The target is a SiaC family regulatory phosphoprotein domain-containing protein from Bacteroidota: MSPTKNTPEILLNPEGIIRIRGRSIHENVIVFFAPVEDWITQYIINPASVTCVDMNLEYCNSASAKVLIHVLQKITYVSLKNKKFIFNWYYEDGDDDILERGEYFAAILDVPFNFIKIS

The starting binder is an antibody Fv: VH: EVQLQQSGTVLARPGASVKMSCEASGYNFDDSKIHWVKQRPGQGLEWIGAILPLVDLASYIQKFKGKAKLTAVTSTTSVYMELSSLTNEDSAVYYCTLRALIPRSSYWGQGTLVTVSA VL: EIVLTQSPVTLSVTPGDSVSLSCRASRDIGDRLHWFQQTSHESPRLLIKYATERVSGIPSRFSGSGSGTDFTLSINSVETEDFGMYFCQQHYEYPLTFGGGTKLEIK

Here is the predicted structure of the unmutated complex.
Amino acid sequence: MSPTKNTPEILLNPEGIIRIRGRSIHENVIVFFAPVEDWITQYIINPASVTCVDMNLEYCNSASAKVLIHVLQKITYVSLKNKKFIFNWYYEDGDDDILERGEYFAAILDVPFNFIKIS
Amino acid sequence: EVQLQQSGTVLARPGASVKMSCEASGYNFDDSKIHWVKQRPGQGLEWIGAILPLVDLASYIQKFKGKAKLTAVTSTTSVYMELSSLTNEDSAVYYCTLRALIPRSSYWGQGTLVTVSA
Amino acid sequence: EIVLTQSPVTLSVTPGDSVSLSCRASRDIGDRLHWFQQTSHESPRLLIKYATERVSGIPSRFSGSGSGTDFTLSINSVETEDFGMYFCQQHYEYPLTFGGGTKLEIK
């Protein structure tokens, strides 16, 4: 999915590469993410051996956070099928809001996150 | 002062279903996964599954898919587990548990004893 | 799934002895290993979180060490209330798994 001013770019690769980049501030976040959730639901039936999720958000509102938590929680369930997941959370130096959002996700999901500073 | 209060002992017949509760207090209910753990007499602990009330998403180990069903009710800060098609192998103590973020710790309910007998 | 192997299965000691309980993970789980105590008729009680962090209110005779795959719970000078079962648990990935337990019993 290509980004808009209010929606992120999303890459969904069945070989286990998932990337989410940009801004997520759209009021109809549920409609925007519905195809992503459908894809993830099918993907986790027979996932790749390693699912790597790269999250590089400039902004993420509370509605988008809930939807992203739902998606990420589903991805953690690949380990119930003896598959692995890796969560990479990117944040720019000095962007405390994005870093805190990632720490909140890691705390809610209660699984390991890699926090990666970029300049 | 996180507390998990579980419903009382259940006596059931084979083939029946049982629904037990776990009421959480002293913490933000939406942000915590509630896990369910089985312990048969004199045996170790077995993870059944968990539910995240924030997104109403449950998961289960394969052994319990179709056996257990987890639901959450935010208005009462409660999670329910229904066990269906009961057999003697389901006789156990069932615990609900959560890991709180502040303070960063683990809390357990007192357990619900389920006894399945003819 | 991550298998946790606890040893010994049973540890018979006299009050005042110091003991070490082992938990070995089948894969590197960092510090996401927790130790629980379960005495008769009670739910498990968290003793040590994240391999080394003693929970508030837990006596200082309990300590945890290790990371990666090898973890140890130490009890310095066992007291009579310490007898019971000890479990390790990993929270690195689903399913959450527990060790088989170590029974600490009076000699």

The site is largely helical. Target I69, Y77, L80, I108 and L109 offer hydrophobic surface, with polar H70 and Q73 alongside and a loop carrying D110, V111 and P112. Numbering runs sequentially along each chain, not by an antibody scheme. All structures and outcomes here come from computation, not experiment.

Each candidate is built on the best design so far, called the template. Its replacements carry forward only if it becomes the new template.

## Candidate 1

Heavy-chain V55S/R99P changes a CDR-H2 valine resting on target H70 and a CDR-H3 arginine salt-bridged to target D110. Is this candidate predicted to bind less well than the template?

Result: Yes, less well. The serine keeps the H70 contact and hydrogen-bonds to target Q73, but the proline hardly reaches D110, and heavy-chain K33 loses its bond to Q73. The lost interactions probably outweigh the gains.

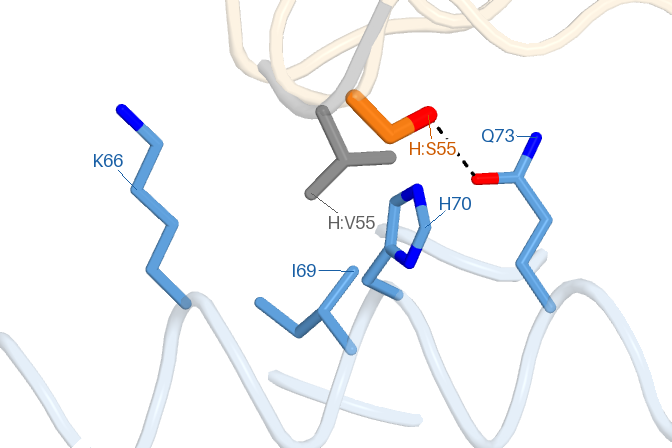
Heavy-chain V55S is shown near target H70 and Q73, with the old side chain gray, the new one orange and target residues blue. Each close-up shows one of several predicted models, with close polar atoms joined by dashes; the text counts only contacts that most of the models share.

## Candidate 2

Heavy-chain L57V shortens a CDR-H2 leucine lying against target H70, Q73, K74 and Y77. How should it rank against the template in predicted binding?

Result: Below the template. Valine reaches only target Q73 and Y77, which suggests that leucine's length is needed to span this helical surface.

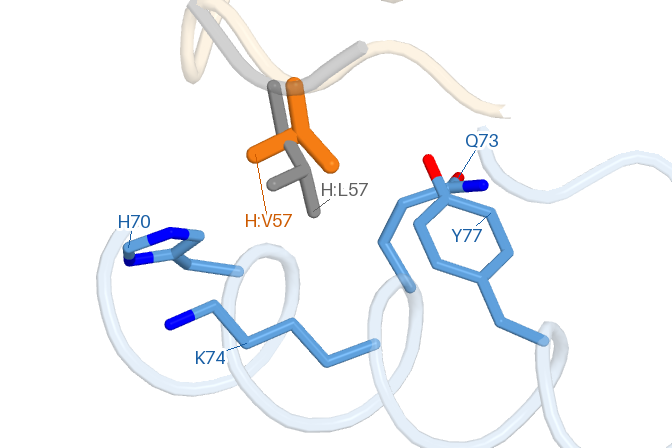
Heavy-chain L57V is shown with target H70, Q73, K74 and Y77.

## Candidate 3

Heavy-chain L57A trims the same leucine further, while light-chain Y92L replaces a CDR-L3 ring resting on target P112. Would you expect the pair to help the binder engage?

Result: No, it is predicted to hinder engagement. Both new side chains merely graze the target, and light-chain R32 loses its bonds to target D110. Reduced hydrophobic contact at either position could be responsible.

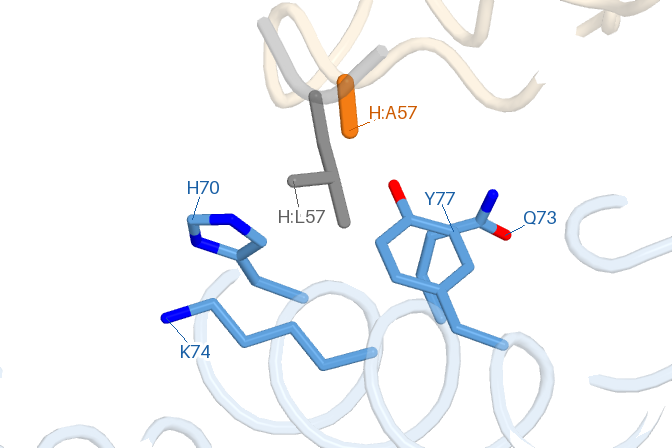
Heavy-chain L57A appears beside target H70, Q73, K74 and Y77.

## Candidate 4

Heavy-chain K33F/L57Q makes that leucine polar and replaces a CDR-H1 lysine that hydrogen-bonds to target Q73 and the backbone of target L109. Would this hurt the binder's modelled grip?

Result: Yes, predicted binding weakens greatly. No reliable pose emerges, so new contacts cannot be read. Phenylalanine cannot donate the lysine's hydrogen bonds, a plausible cause, though the glutamine may contribute.

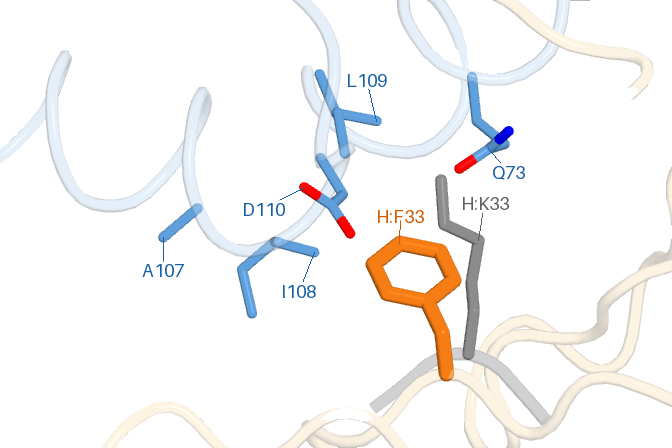
Heavy-chain K33F is laid onto the template's pose near target Q73, L109 and D110.

## Candidate 5

Heavy-chain L52M alters a CDR-H2 contact with target I108, and light-chain R27I removes a CDR-L1 positive charge near target K84. Is the candidate predicted to bind less well than the template?

Result: No, about as well, and the template stays. Methionine reaches target I69, Q73 and I108, and light-chain E93 gains a salt bridge to target K84. Heavy-chain D31 and L54 each lose a contact, so gains and losses may cancel.

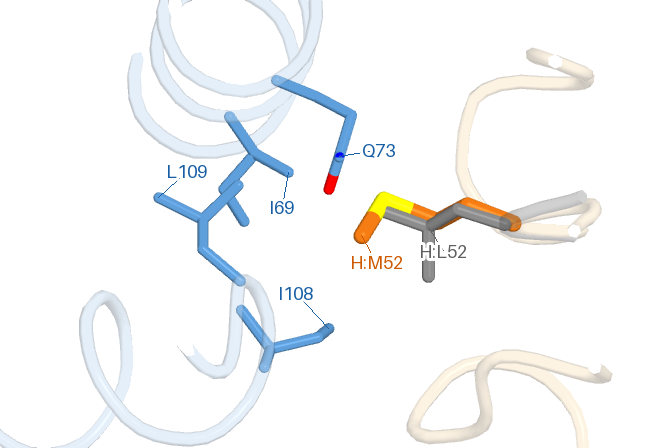
Heavy-chain L52M is shown among target I69, Q73, I108 and L109.

## Candidate 6

In CDR-H3, heavy-chain R99Y/L101E replaces the arginine paired with target D110 and a leucine touching target A107. Where should its predicted binding rank?

Result: Far below the template, with no dependable pose. Removing a positive charge and adding a negative one near target D110 may turn attraction into repulsion.

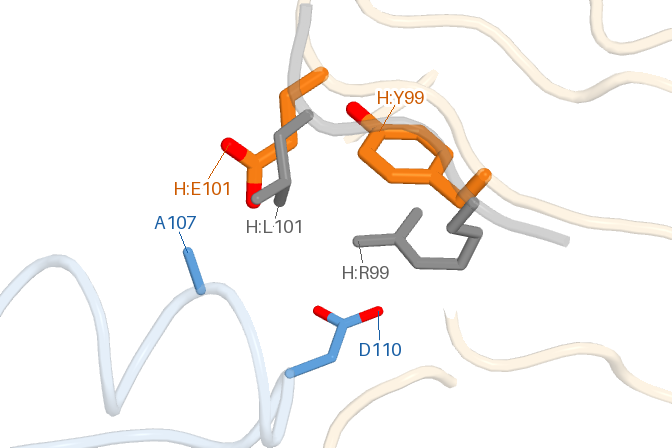
Heavy-chain R99Y/L101E is laid onto the template's pose beside target A107 and D110.

## Candidate 7

Heavy-chain L57R/L101G exchanges two leucines, one lying along the helix around target Q73 and the other touching target A107. Would you expect this to help engagement?

Result: No, it is predicted to hinder it severely, and the binder's placement becomes uncertain. Arginine may be repelled by target K74, while glycine removes a side chain and could loosen CDR-H3.

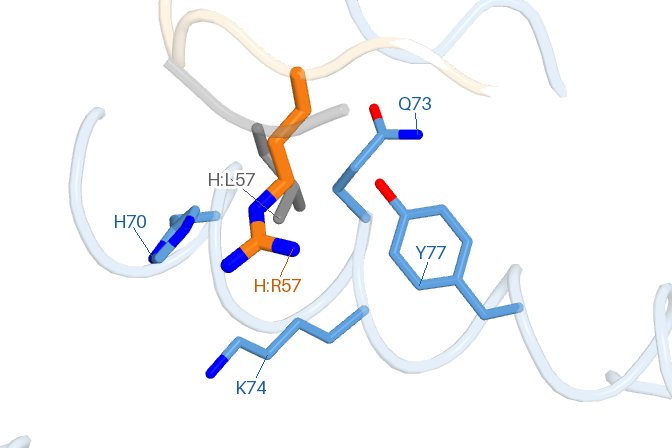
Heavy-chain L57R is drawn with target H70, Q73, K74 and Y77.

## Candidate 8

Heavy-chain D31A replaces a CDR-H1 aspartate that hydrogen-bonds to target Y104 and touches I108. Light-chain Y94F changes a CDR-L3 tyrosine that contacts target T76 and L80 and bonds through its backbone to S79. Would the pair hurt the modelled grip?

Result: No, predicted binding holds about steady, and the template is kept. Alanine makes little contact, while phenylalanine retains the backbone bond and shifts to target V111. Heavy-chain H35 gains a bond to target D110 as light-chain R32 loses its own. Neither the aspartate nor the tyrosine hydroxyl seems essential.

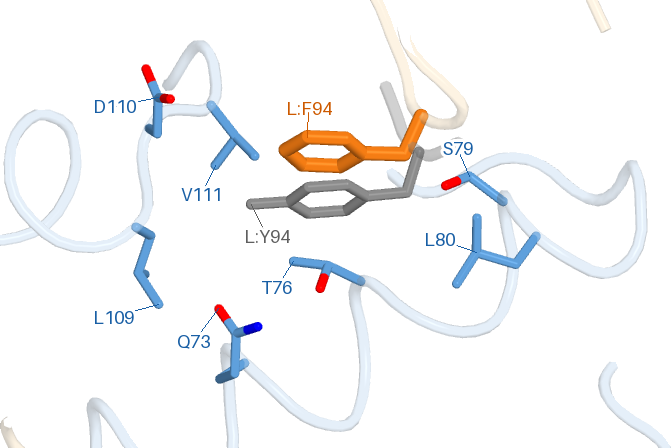
Light-chain Y94F is shown near target T76, S79, L80 and V111.

## Candidate 9

Heavy-chain K33Y changes only the lysine that bonds to target Q73 and the L109 backbone. Is this candidate predicted to bind less well than the template?

Result: Yes, far less well, and no trustworthy pose is found. Here the loss traces to one position. A rigid ring probably cannot stand in for a flexible chain whose charged tip reaches two hydrogen-bond acceptors.

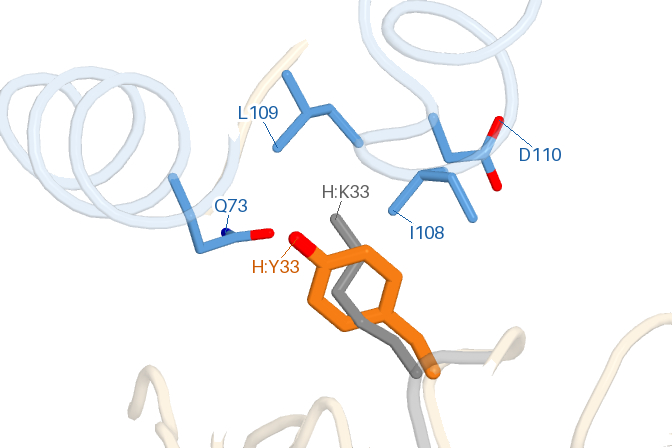
Heavy-chain K33Y is laid onto the template's pose near target Q73, I108, L109 and D110.

## Candidate 10

Heavy-chain K33V puts a small hydrophobic residue in that lysine's place, and light-chain Y92W enlarges the ring on target P112. How should the pair rank in predicted binding?

Result: Far below the template. The binder adopts a different pose, with valine against target Y77 and L80 and tryptophan just brushing target K84. This fits the idea that the lysine helps orient the binder, although tryptophan could share responsibility.

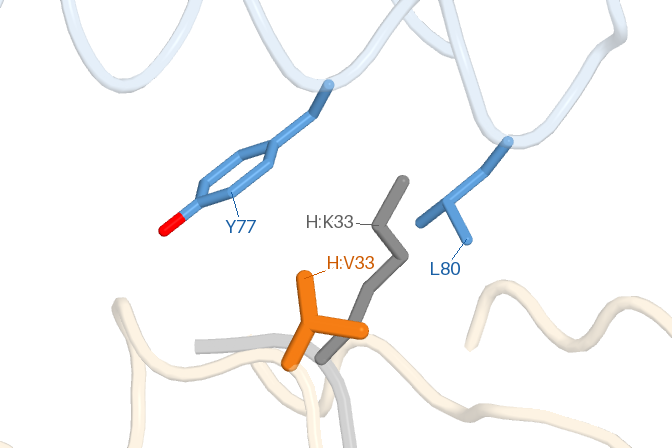
Heavy-chain K33V is shown near target Y77 and L80, with the template laid onto the candidate's pose.

## Candidate 11

Heavy-chain K33S gives the lysine's position a short polar side chain. Light-chain P95E replaces a CDR-L3 proline touching target L80. Would you expect these to help the binder engage?

Result: No, predicted engagement falls sharply, leaving no well-defined pose. Serine is probably too short to make the lysine's bonds, and glutamate would put a charge against a hydrophobic leucine.

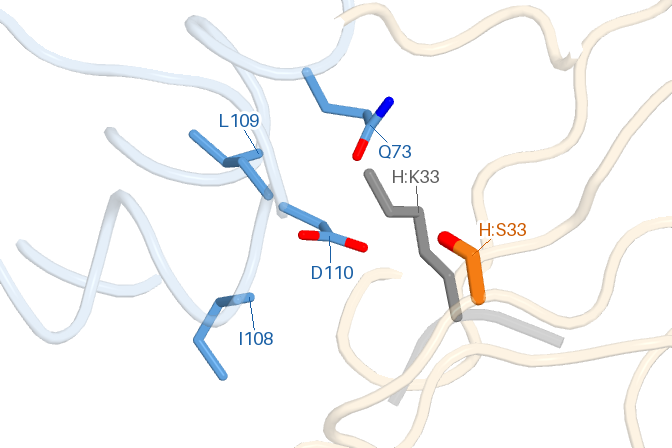
Heavy-chain K33S appears with target Q73, I108, L109 and D110.

## Candidate 12

Heavy-chain D31P replaces the aspartate bonded to target Y104, and light-chain P95Y replaces the proline beside target L80. Would this hurt the modelled grip?

Result: Yes, predicted binding is much weaker, and the complex cannot be placed reliably. Adding one proline and removing another may distort both loops, and tyrosine may crowd target L80.

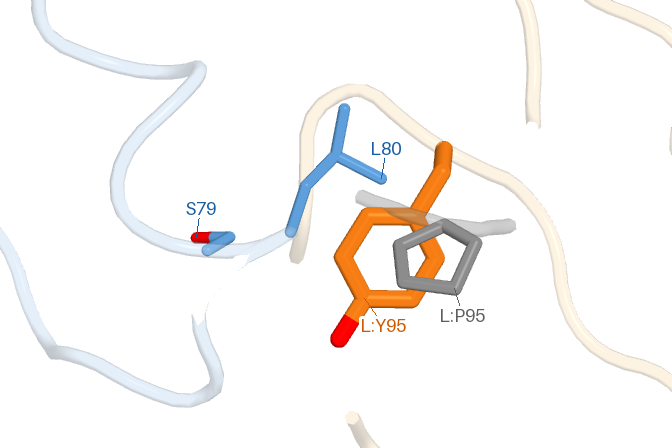
Light-chain P95Y is shown beside target S79 and L80.

## Candidate 13

Light-chain R32Y/Y94L changes two loops. The CDR-L1 arginine salt-bridges to target D110, bonds to the backbone of D110 and V111, and touches V111 and P112. The CDR-L3 tyrosine lies against target T76 and L80. Is the candidate predicted to bind less well than the template?

Result: No, it is predicted to bind better, and it becomes the template. The new tyrosine rests on target P112, while leucine meets target Y77 and L80 and keeps the backbone bond to S79. Heavy-chain L57 loses contact with Y77. A better hydrophobic fit may outweigh the arginine's polar bonds, but neither replacement can be credited alone.

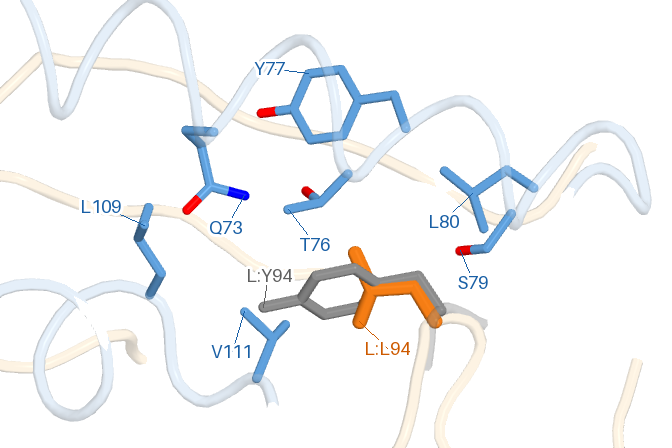
Light-chain Y94L is drawn with target T76, Y77, S79 and L80.

## Candidate 14

Heavy-chain I102L alters a CDR-H3 residue with no consistent target contact. Where should its predicted binding rank against the new template?

Result: About level, so it is not adopted. Leucine makes no lasting contact either, and exchanging such similar side chains probably changes little.

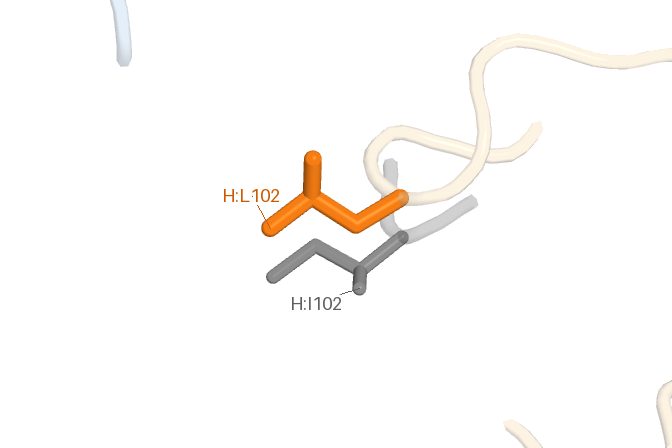
Heavy-chain I102L is shown with no target residue near enough to draw.

## Candidate 15

Heavy-chain F29L/S105E changes one residue in CDR-H1 and one in CDR-H3, neither in regular contact with the target. Would you expect this to help engagement?

Result: Yes, it is predicted to help, and both replacements join the template. Neither new residue settles against the target, and light-chain R27 loses a contact with target K84. The contacts do not explain the gain.

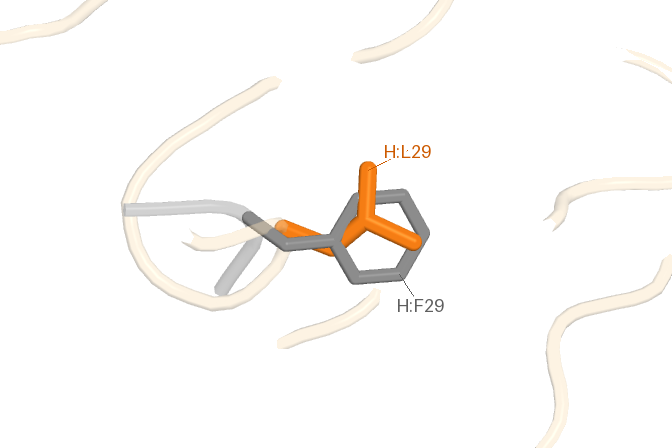
Heavy-chain F29L is shown without target residues, as none lies close by.

## Candidate 16

Heavy-chain P103I replaces a CDR-H3 proline that has no persistent contact with the target. Would it hurt the modelled grip?

Result: No, predicted binding improves, and this becomes the template. Isoleucine also makes no persistent contact, but its neighbours shift. Heavy-chain L101 leaves target Y104 and A107 for D110, heavy-chain I102 reaches target Y104, and heavy-chain R104 leaves target A107. Releasing proline's backbone constraint may let the loop fit better.

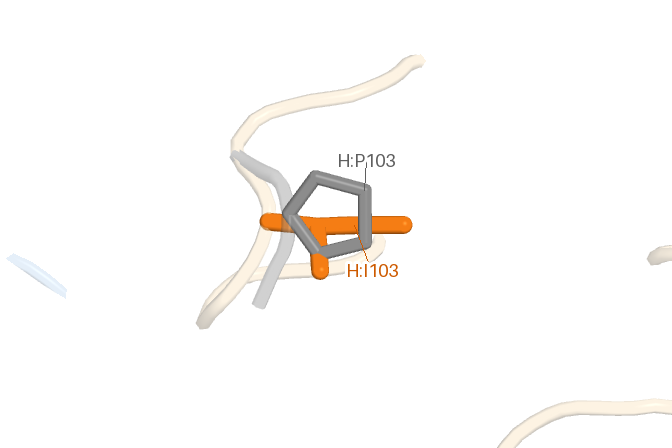
Heavy-chain P103I is shown with no target residue within drawing range.

## Candidate 17

Heavy-chain L52I changes a leucine now touching target Q73 and I108. Light-chain Y32H changes the tyrosine now against target V111 and P112. Is the candidate predicted to bind less well than the template?

Result: Yes, less well, so the template stands. Isoleucine keeps only target Q73, and histidine only target P112. The lost hydrophobic contacts with I108 and V111 are a likely cause.

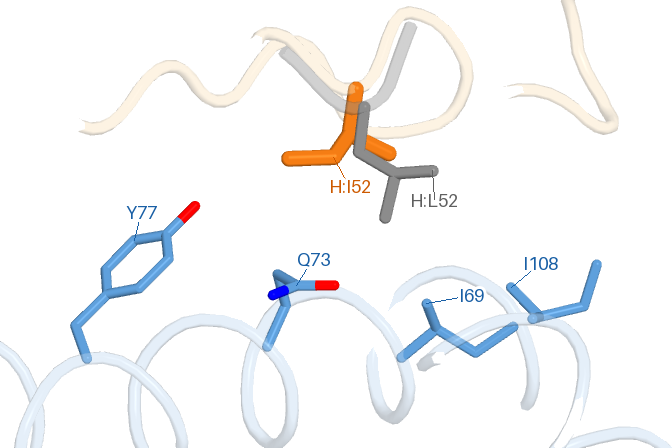
Heavy-chain L52I appears with target I69, Q73, Y77 and I108.

## What the predictions favor

Candidate 16 is the overall best, with predicted binding far better than the start and a confidently modelled interface. It carries heavy-chain F29L/P103I/S105E and light-chain R32Y/Y94L.

Its sequence is: VH: EVQLQQSGTVLARPGASVKMSCEASGYNLDDSKIHWVKQRPGQGLEWIGAILPLVDLASYIQKFKGKAKLTAVTSTTSVYMELSSLTNEDSAVYYCTLRALIIRESYWGQGTLVTVSA VL: EIVLTQSPVTLSVTPGDSVSLSCRASRDIGDYLHWFQQTSHESPRLLIKYATERVSGIPSRFSGSGSGTDFTLSINSVETEDFGMYFCQQHYELPLTFGGGTKLEIK

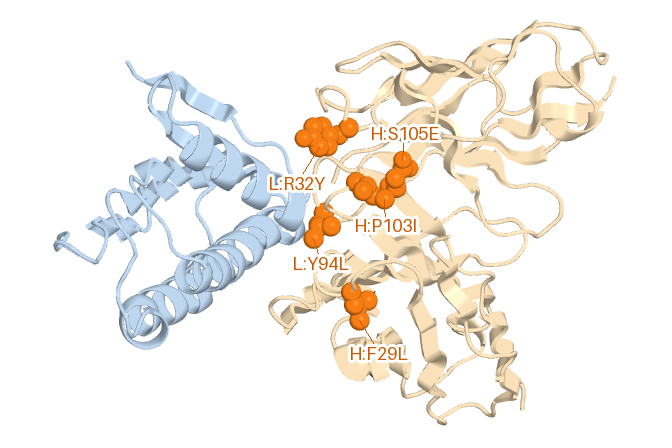
The whole final complex shows the target in pale blue and the binder in pale orange, with side chains that differ from the start as orange spheres.

The predictions favor a few polar anchors surrounded by hydrophobic contacts. Heavy-chain K33 bonds to target Q73 and the L109 backbone, and every candidate replacing it fares far worse. Heavy-chain R99 and light-chain H91 meet target D110 with a salt bridge and a hydrogen bond, though R99 is changed only in pairs and H91 is untested.

Around these anchors, the favored design has leucine at heavy-chain 57 to span the helix, and leucines at heavy-chain 52 and 101 against target I108. Methionine appears tolerable at 52. Light-chain L94 and P95 join heavy-chain W47 around target L80, while light-chain Y32 and Y92 cover target P112. Positions without direct contact matter too, as isoleucine in place of heavy-chain P103 shows.

The predictions argue most clearly against replacing heavy-chain K33 or shortening heavy-chain L57. Paired replacements also warn against removing heavy-chain R99, placing an acid near target D110, or putting a charged or bulky residue at light-chain 95.